A mixed protein surface asks a binder to cover exposed hydrophobic side chains while still providing partners, or access to water, for the charges and backbone groups among them. The target here, a putative Se/S carrier protein-like domain-containing protein from Bacillota, posed that problem at a site made largely of strands. All structures and outcomes below were computed predictions, untested by experiment.

Target sequence: MPLTDFFVLAFDSTHHAIQAEKFLKEAGLKIEVLPTPRDITASCGLSIKFHMDHIEKVKEVIDVSQPTVKLYRGLRLERKTIYLEEEL

Starting binder, a helical miniprotein of 90 residues: QLLSYSEARAYALEIYRELVEKAERGISLEEVREYYRAIRKRAGLVYAVVITAVFLKEQGLSSEEIFNIIKRADPKYAPKIREIVDKLLA

Predicted starting complex, target first:
């Protein structure tokens, strides 16, 4: 069974998305900026995807508990991806 | 739970293979719930629900039947189980 998982940060504004990208890149984290998936309700169309193993470092750089950002776990199973909001 | 995300994923996928193999010889719903609990304990709720739901869907069960089987093993988390099952199998 092919299974891939990852994290996605969704933001309330383009400003917060761009700022987060800057902080994460400056911290040396490998990230991908992508259009916000349709299954994620967000005010901003830019999101940040990163590998599951980076979650602790991301939390050190970005305060994911603030209302300007939401953390989702994405799970890709064969041809379907689902998104689950992570509770902090 | 002490497993890292990569260890948890590998463990969950191993349990999935055991489920499929045992199903060829016949498996009871209580045995399925025992595998669910094993994943739940070491790999967490999301993997436990996903692996179990995919397995039961492959056995021909409906989404409602799958939700009820898993809920019986883990009733405290019924709302989250419902969300995962609905998103996965809708």
């Amino acid at each position: 069974m092919p299974l891939t998982d990852f994290f996605v940060l969704a933001f309330d504004s383009t400003h917060h998305a761009i700022q987060a990208e800057k902080f994460l890149k400056e911290a040396g984290l490998k990230i991908e900026v992508l259009p916000t998936p349709r299954d994620i309700t967000a005010s901003c169309g830019l999101s940040i995807k990163f590998h599951m193993d980076h979650i602790e470092k991301v939390k050190e750089v970005i305060d994911v508990s603030q209302p300007t950002v939401k953390l989702y776990r994405g799970l890709r199973l064969e041809r379907k991806t689902i998104y689950l909001e992570e509770e902090l | 739970q002490l497993l890292s995300y990569s260890e948890a994923r590998a463990y969950a996928l191993e349990i999935y293979r055991e489920l499929v193999e045992k199903a060829e010889r016949g498996i009871s719903l209580e045995e399925v719930r025992e595998y669910y609990r094993a994943i739940r304990k070491r790999a967490g709720l999301v993997y436990a629900v996903v692996i179990t739901a995919v397995f039961l869907k492959e056995q021909g069960l409906s989404s409602e039947e799958i939700f009820n089987i898993i809920k019986r093993a883990d009733p405290k988390y019924a709302p989250k189980i419902r969300e995962i099952v609905d998103k996965l199998l809708a």

The binder met the target through helices 1, 3 and 5. Each variant was built on and compared with the working design, meaning the best so far, initially the starting binder.

Changing binder Ile84 to Leu and Leu88 to Phe was predicted to be very harmful. Ile84 had rested against target Leu84, and the backbone of Leu88 had hydrogen-bonded to target Lys80. The variant could not be placed reliably, so neither edit could be singled out.

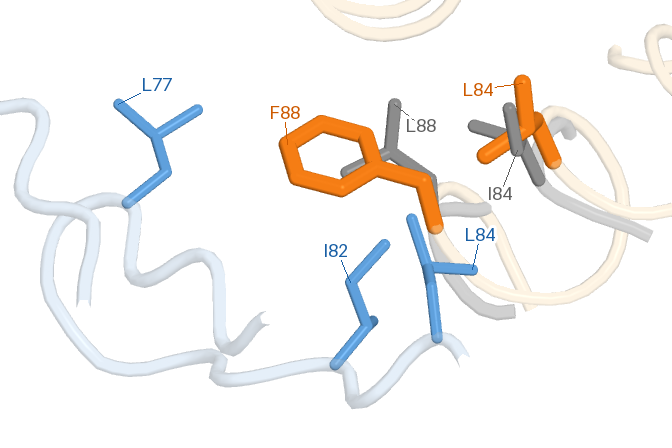
Binder Ile84 to Leu and Leu88 to Phe, with old side chains gray, new ones orange, and target Leu77, Ile82 and Leu84 blue. Throughout, dashed lines are the polar contacts of just the one model drawn; only those that persist from model to model count as bonds in the text.

Binder Val46 to Phe, Lys80 to Arg and Ala90 to Leu were together predicted to be harmful. Phe46 met target Arg73, Leu75 and Leu84 as valine had, and Arg80 kept the hydrogen bond to the backbone of target Glu85. Position 90 lost its backbone bond to target Lys80, and binder Tyr47 left target Leu3. The larger ring may have disturbed neighbouring Tyr47, though its effect was not isolated.

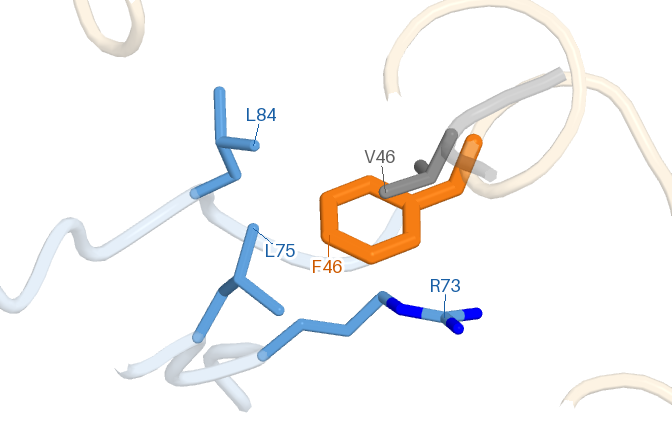
Binder Val46 to Phe beside target Arg73, Leu75 and Leu84.

For binder Tyr16 to Ile, Tyr47 to Lys and Lys87 to Glu, the predicted effect was very harmful. Tyr16 had touched target Met1, Tyr47 had hydrogen-bonded to target Asp5 and Arg73, and Lys87 to target Lys80 and the Tyr83 backbone. No dependable complex emerged. Plausibly, lysine could not replace a hydroxyl able both to donate and to accept hydrogen bonds.

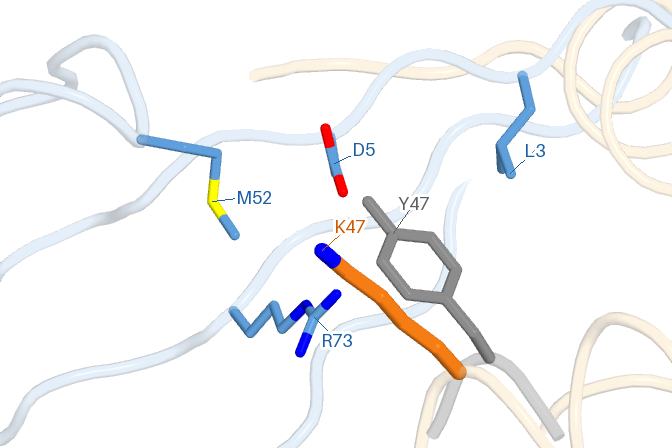
Binder Tyr47 to Lys, overlaid on the earlier pose, with target Leu3, Asp5 and Arg73.

A variant with binder Tyr5 to Leu and Lys80 to Leu was predicted to be harmful. Tyr5 had spanned target Phe7, Met52, Ile55 and Arg73, whereas leucine reached only Met52. Leu80, lacking a side-chain donor, lost the bond to target Glu85. Either loss could have mattered.

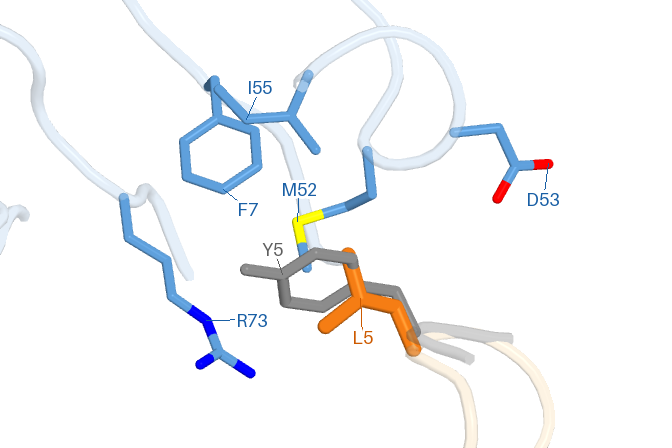
Binder Tyr5 to Leu among target Phe7, Met52, Ile55 and Arg73.

Binder Tyr5 to Asn, Ser6 to Tyr and Tyr16 to Trp came out as harmful in the prediction. Trp16 still met target Met1, and Tyr6 found no lasting partner. The short Asn5 retained only target Met52, making poorer coverage of that patch a likely cost.

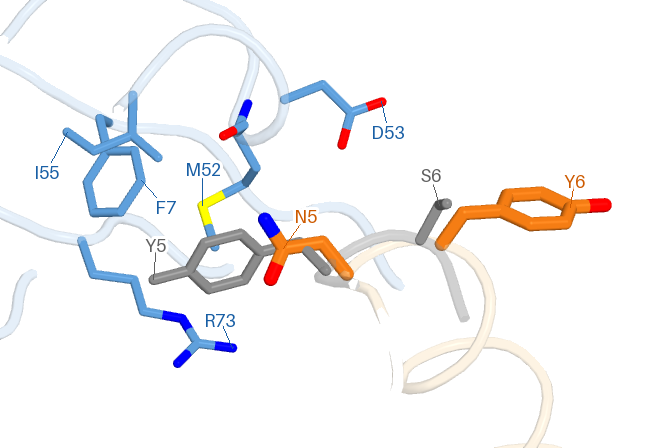
Binder Tyr5 to Asn and Ser6 to Tyr near target Phe7, Met52 and Asp53.

Combining binder Tyr5 to Met, Leu13 to Ile and Tyr16 to Arg was predicted to be very harmful. Met5 held target Phe7 and Met52 but not Ile55 or Arg73, and Ile13 lost target Leu3. Arg16 stayed against target Met1, but binder Val54 did not. Several modest losses may have added up.

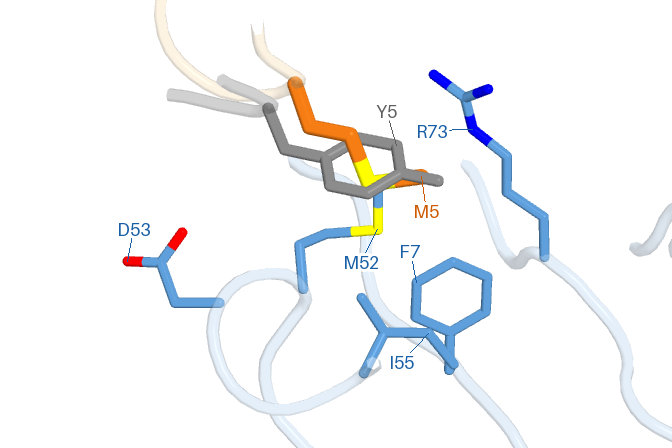
Binder Tyr5 to Met with target Phe7, Met52, Ile55 and Arg73.

Binder Tyr16 to His, Val50 to His and Glu83 to Val were predicted to do great harm. Tyr16 and Glu83 had lain against target Met1 and Leu84 respectively, while Val50 had grazed target Leu75 and Leu77. A polar ring may have fitted poorly near those leucines, but the variant's placement was too uncertain to tell.

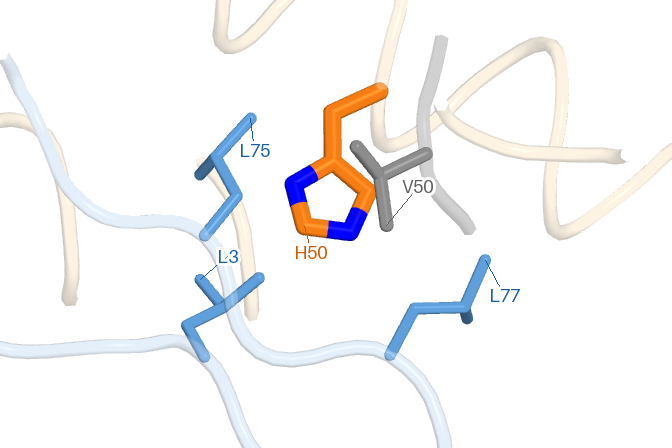
Binder Val50 to His near target Leu3, Leu75 and Leu77.

The predicted effect of binder Tyr5 to Ser, Ser6 to Glu and Leu13 to Met was harmful. Ser5 kept only target Met52, and Glu6 brought a negative charge close to target Asp53. Met13 reached both target Met1 and Leu3, apparently too little compensation for the lost coverage and possible repulsion.

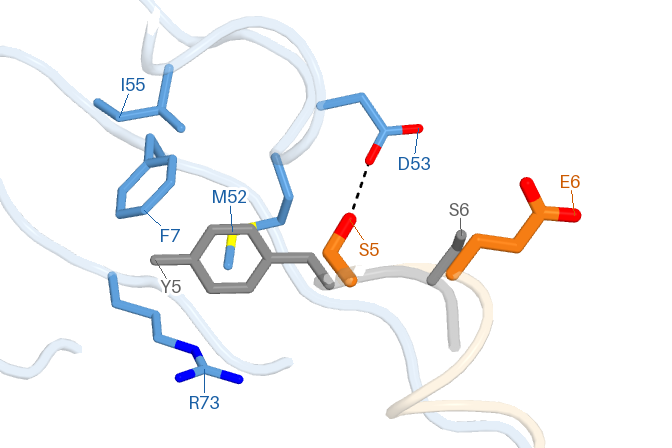
Binder Tyr5 to Ser and Ser6 to Glu beside target Met52, Asp53 and Arg73.

On binder helix 5, Lys80 to Ser with Glu83 to Met was predicted to be harmful. Serine no longer reached the backbone of target Glu85. Methionine, although more hydrophobic than glutamate, only brushed target Leu84, suggesting that a side chain's placement mattered more here than its greasiness.

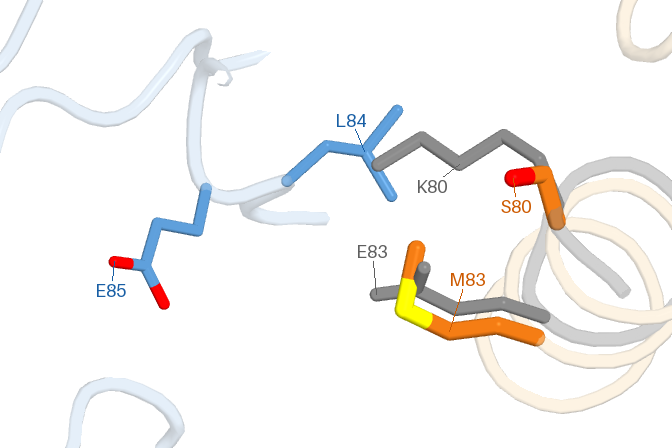
Binder Lys80 to Ser and Glu83 to Met with target Leu84 and Glu85.

Binder Tyr5 to Val, Arg9 to Val and Tyr16 to Val made a combination predicted to be very harmful. The old residues had covered the target's Phe7 patch, Leu3 and Met1 respectively, and no trustworthy arrangement was found without them. Valine is short and favors helices poorly, so both reach and helix stability may have suffered.

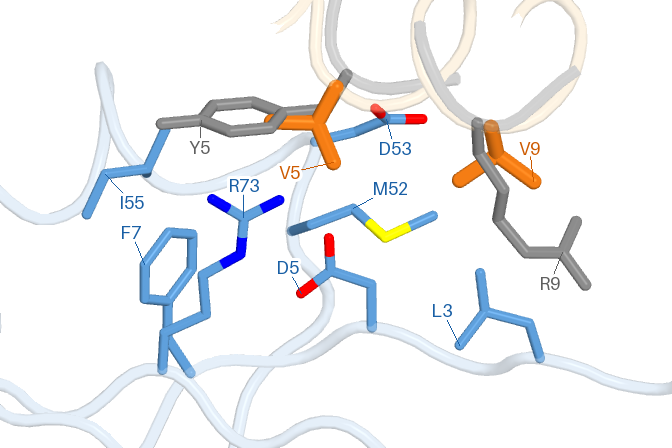
Binder Tyr5 to Val and Arg9 to Val near target Leu3, Phe7 and Met52.

Binder Arg9 to Leu and Ala90 to Glu were predicted to be harmless, but offered no gain and were not kept. Leu9 gave up the hydrogen bond to the backbone of target Leu3 while still lying against that residue, and Glu90 preserved the backbone bond to target Lys80. The arginine's bond thus seemed dispensable.

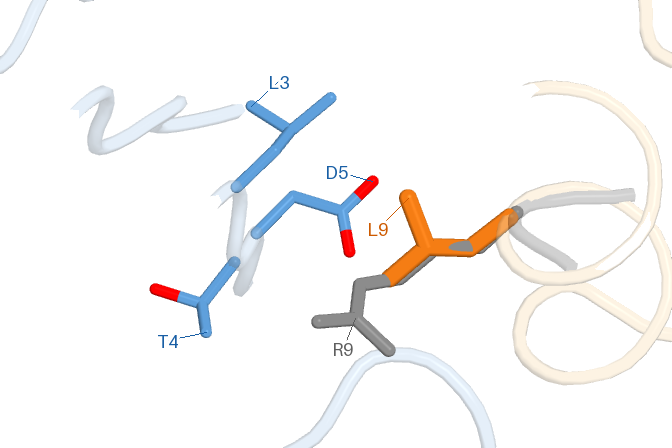
Binder Arg9 to Leu alongside target Leu3, Thr4 and Asp5.

Harm was predicted for binder Tyr5 to His, Glu83 to Gln and Leu88 to Val. Val88 kept its backbone bond to target Lys80, but His5 touched only target Met52 and Gln83 largely withdrew from target Leu84. Binder Lys57 also approached the like-charged target Lys80. An aromatic ring alone apparently did not reproduce tyrosine's fit.

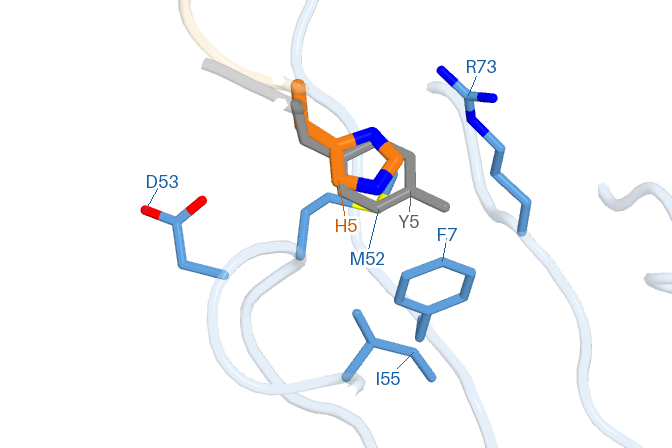
Binder Tyr5 to His among target Phe7, Met52, Ile55 and Arg73.

Pairing binder Tyr5 to Asp with Leu89 to Ala was predicted to be harmful. Asp5 formed a salt bridge with target Arg73 and kept Met52, but lost Phe7 and Ile55. Binder Val46 and Tyr47 no longer nestled against that arginine. Position 89 remained marginal, although binder Lys87 lost its backbone bond to target Lys80. The charge pair seemingly could not repay these losses.

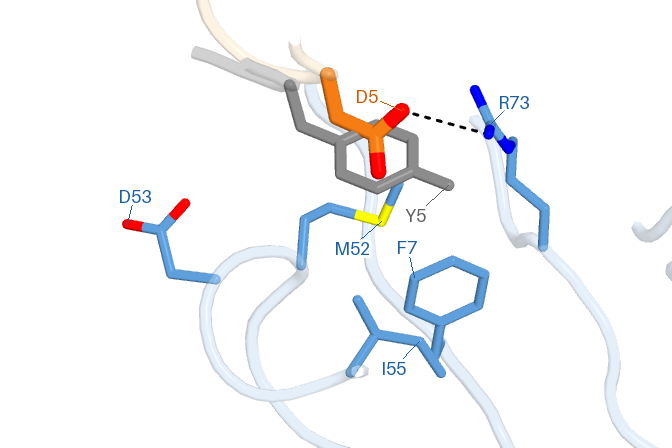
Binder Tyr5 to Asp with target Phe7, Met52, Ile55 and Arg73.

Binder Leu13 to Ala and Glu83 to Asp had a harmful predicted effect. Both shortened a side chain: Ala13 lost target Leu3, and Asp83 scarcely reached target Leu84. Reduced cover of these leucines was a plausible cause.

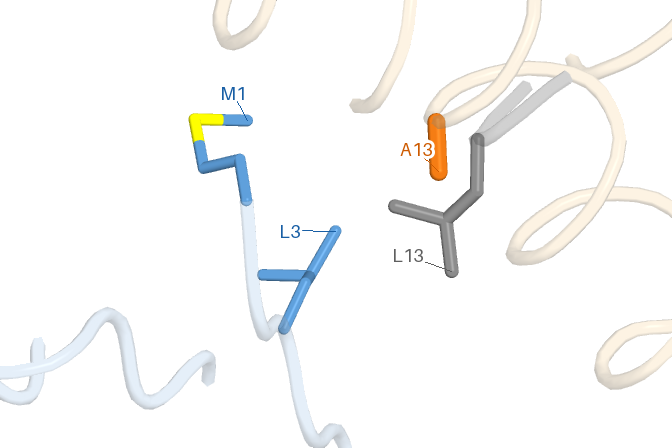
Binder Leu13 to Ala near target Met1 and Leu3.

Binder Ser4 to Asn, Ile15 to Met and Lys80 to Arg were predicted to be harmless, leaving the working design unchanged. Positions 4 and 15 had no consistent target partner before or after, and arginine donated the same bond to the backbone of target Glu85 as lysine had.

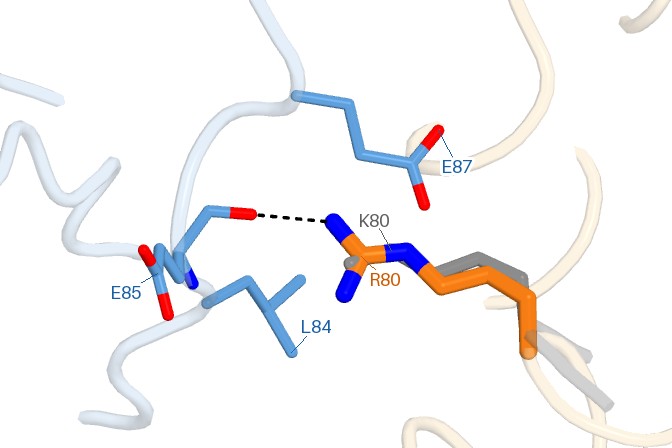
Binder Lys80 to Arg beside target Leu84, Glu85 and Glu87.

Binder Val54 to Phe, Leu61 to Tyr and Ala90 to Leu were predicted to be helpful, and all three entered the working design. Val54 had touched only target Met1, while the phenyl ring extended to Leu77 and Glu78 as well. Tyr61 stayed off the target, Leu90 gave up the backbone bond to target Lys80, and binder Glu58 neared the like-charged target Glu78. The added burial by Phe54 was therefore the likeliest benefit, though it was never tried alone.

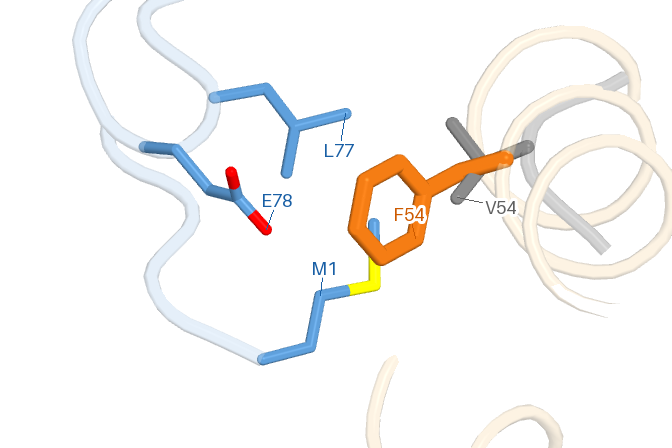
Binder Val54 to Phe with target Met1, Leu77 and Glu78.

On that new background, binder Tyr5 to Glu and Arg9 to Leu were predicted to be helpful, and both were carried forward. Glu5 formed a salt bridge with target Arg73 while retaining Phe7, Met52 and Ile55, despite lying near the negative target Glu86. Its extra methylene may have allowed the coverage that aspartate had missed. Leu9 traded the hydrogen bond to the target Leu3 backbone for close contact along Leu3, Thr4 and Asp5, and binder Val50 reached Leu3 as binder Leu13 left it. Leu9 had earlier been part of a neutral variant, which hinted at Glu5 as the contributor, but the different backgrounds left the credit unsettled.

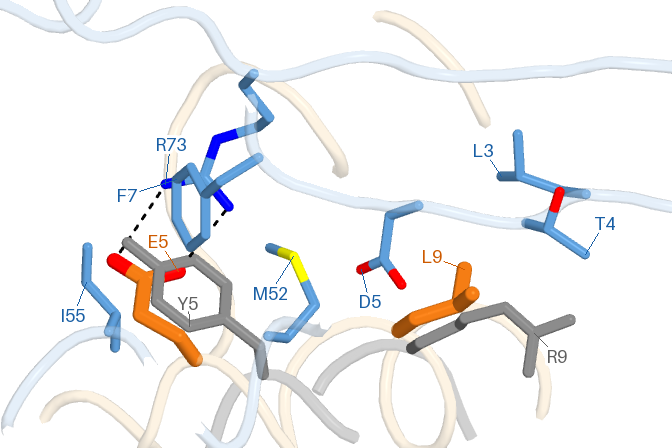
Binder Tyr5 to Glu and Arg9 to Leu with target Leu3, Thr4, Asp5, Phe7, Met52, Ile55 and Arg73.

The prediction for binder Tyr47 to Trp and Leu89 to Tyr was one of severe harm. Tyr47 had hydrogen-bonded to target Asp5 and Arg73 and leaned on Leu75, whereas Leu89 had only skimmed target Lys80. The variant yielded no reliable complex. As with lysine at position 47, loss of the hydroxyl was a reasonable suspect, here perhaps compounded by bulk.

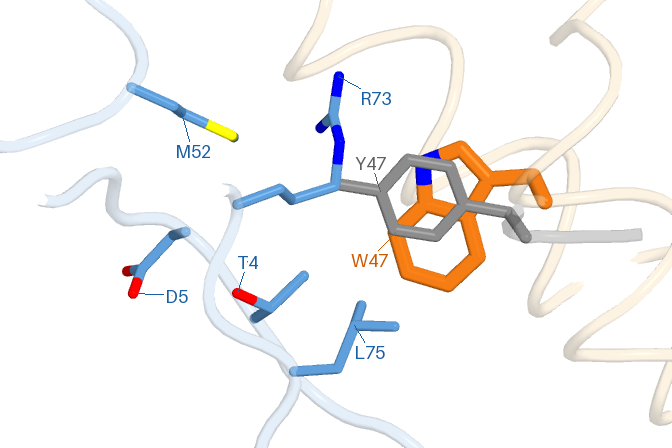
Binder Tyr47 to Trp among target Asp5, Arg73 and Leu75.

Binder Phe54 to Arg with Glu83 to Asp was predicted to be very harmful. Arg54 still met target Met1 and Leu77 and added a salt bridge to Glu78, while Asp83 again fell almost out of reach of target Leu84. Placing a charge against hydrophobic residues may have been costly, but the contacts did not explain so large a decline.

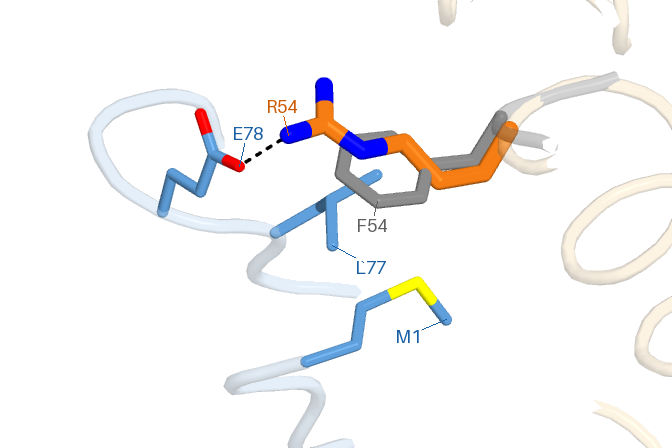
Binder Phe54 to Arg beside target Met1, Leu77 and Glu78.

The best design overall carried Tyr5 to Glu, Arg9 to Leu, Val54 to Phe, Leu61 to Tyr and Ala90 to Leu. It was predicted to be far better than the start, with a confidently modelled interface.

Final sequence: QLLSESEALAYALEIYRELVEKAERGISLEEVREYYRAIRKRAGLVYAVVITAFFLKEQGYSSEEIFNIIKRADPKYAPKIREIVDKLLL

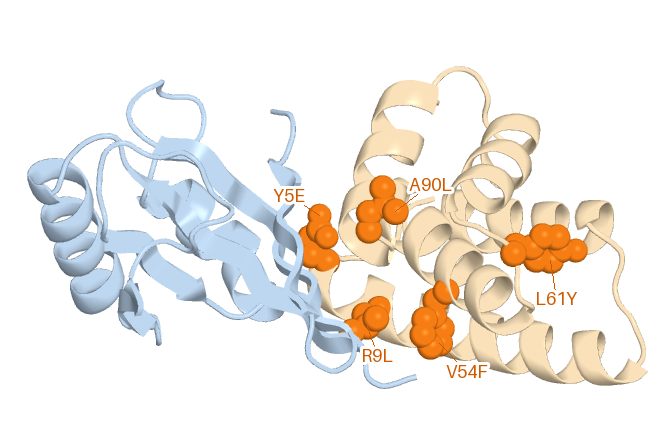
The final complex, with the target pale blue, the binder pale orange and side chains changed from the start as orange spheres.

Around target Arg73, the predictions favored a binder with tyrosine at 47, bonding to both that arginine and Asp5, and glutamate at 5, pairing with the charge while covering target Phe7, Met52 and Ile55. Over target Met1, Leu3 and Leu77, they favored largely hydrophobic cover from binder Leu9, Leu13, Tyr16, Val50, Ile51 and Phe54. The preferred design also kept binder Val46, Glu83 and Ile84 against target Leu84, with binder Lys87 and Leu88 hydrogen-bonding to the same target strand.

The predictions disfavored variants that replaced binder Tyr47 or Glu83, shrank the coverage at position 5, or put a charge at 54 or an acid at 6. Because edits always came in groups, these preferences remained inferences. A new salt bridge accompanied a predicted gain only where the surrounding hydrophobic fit was also largely preserved.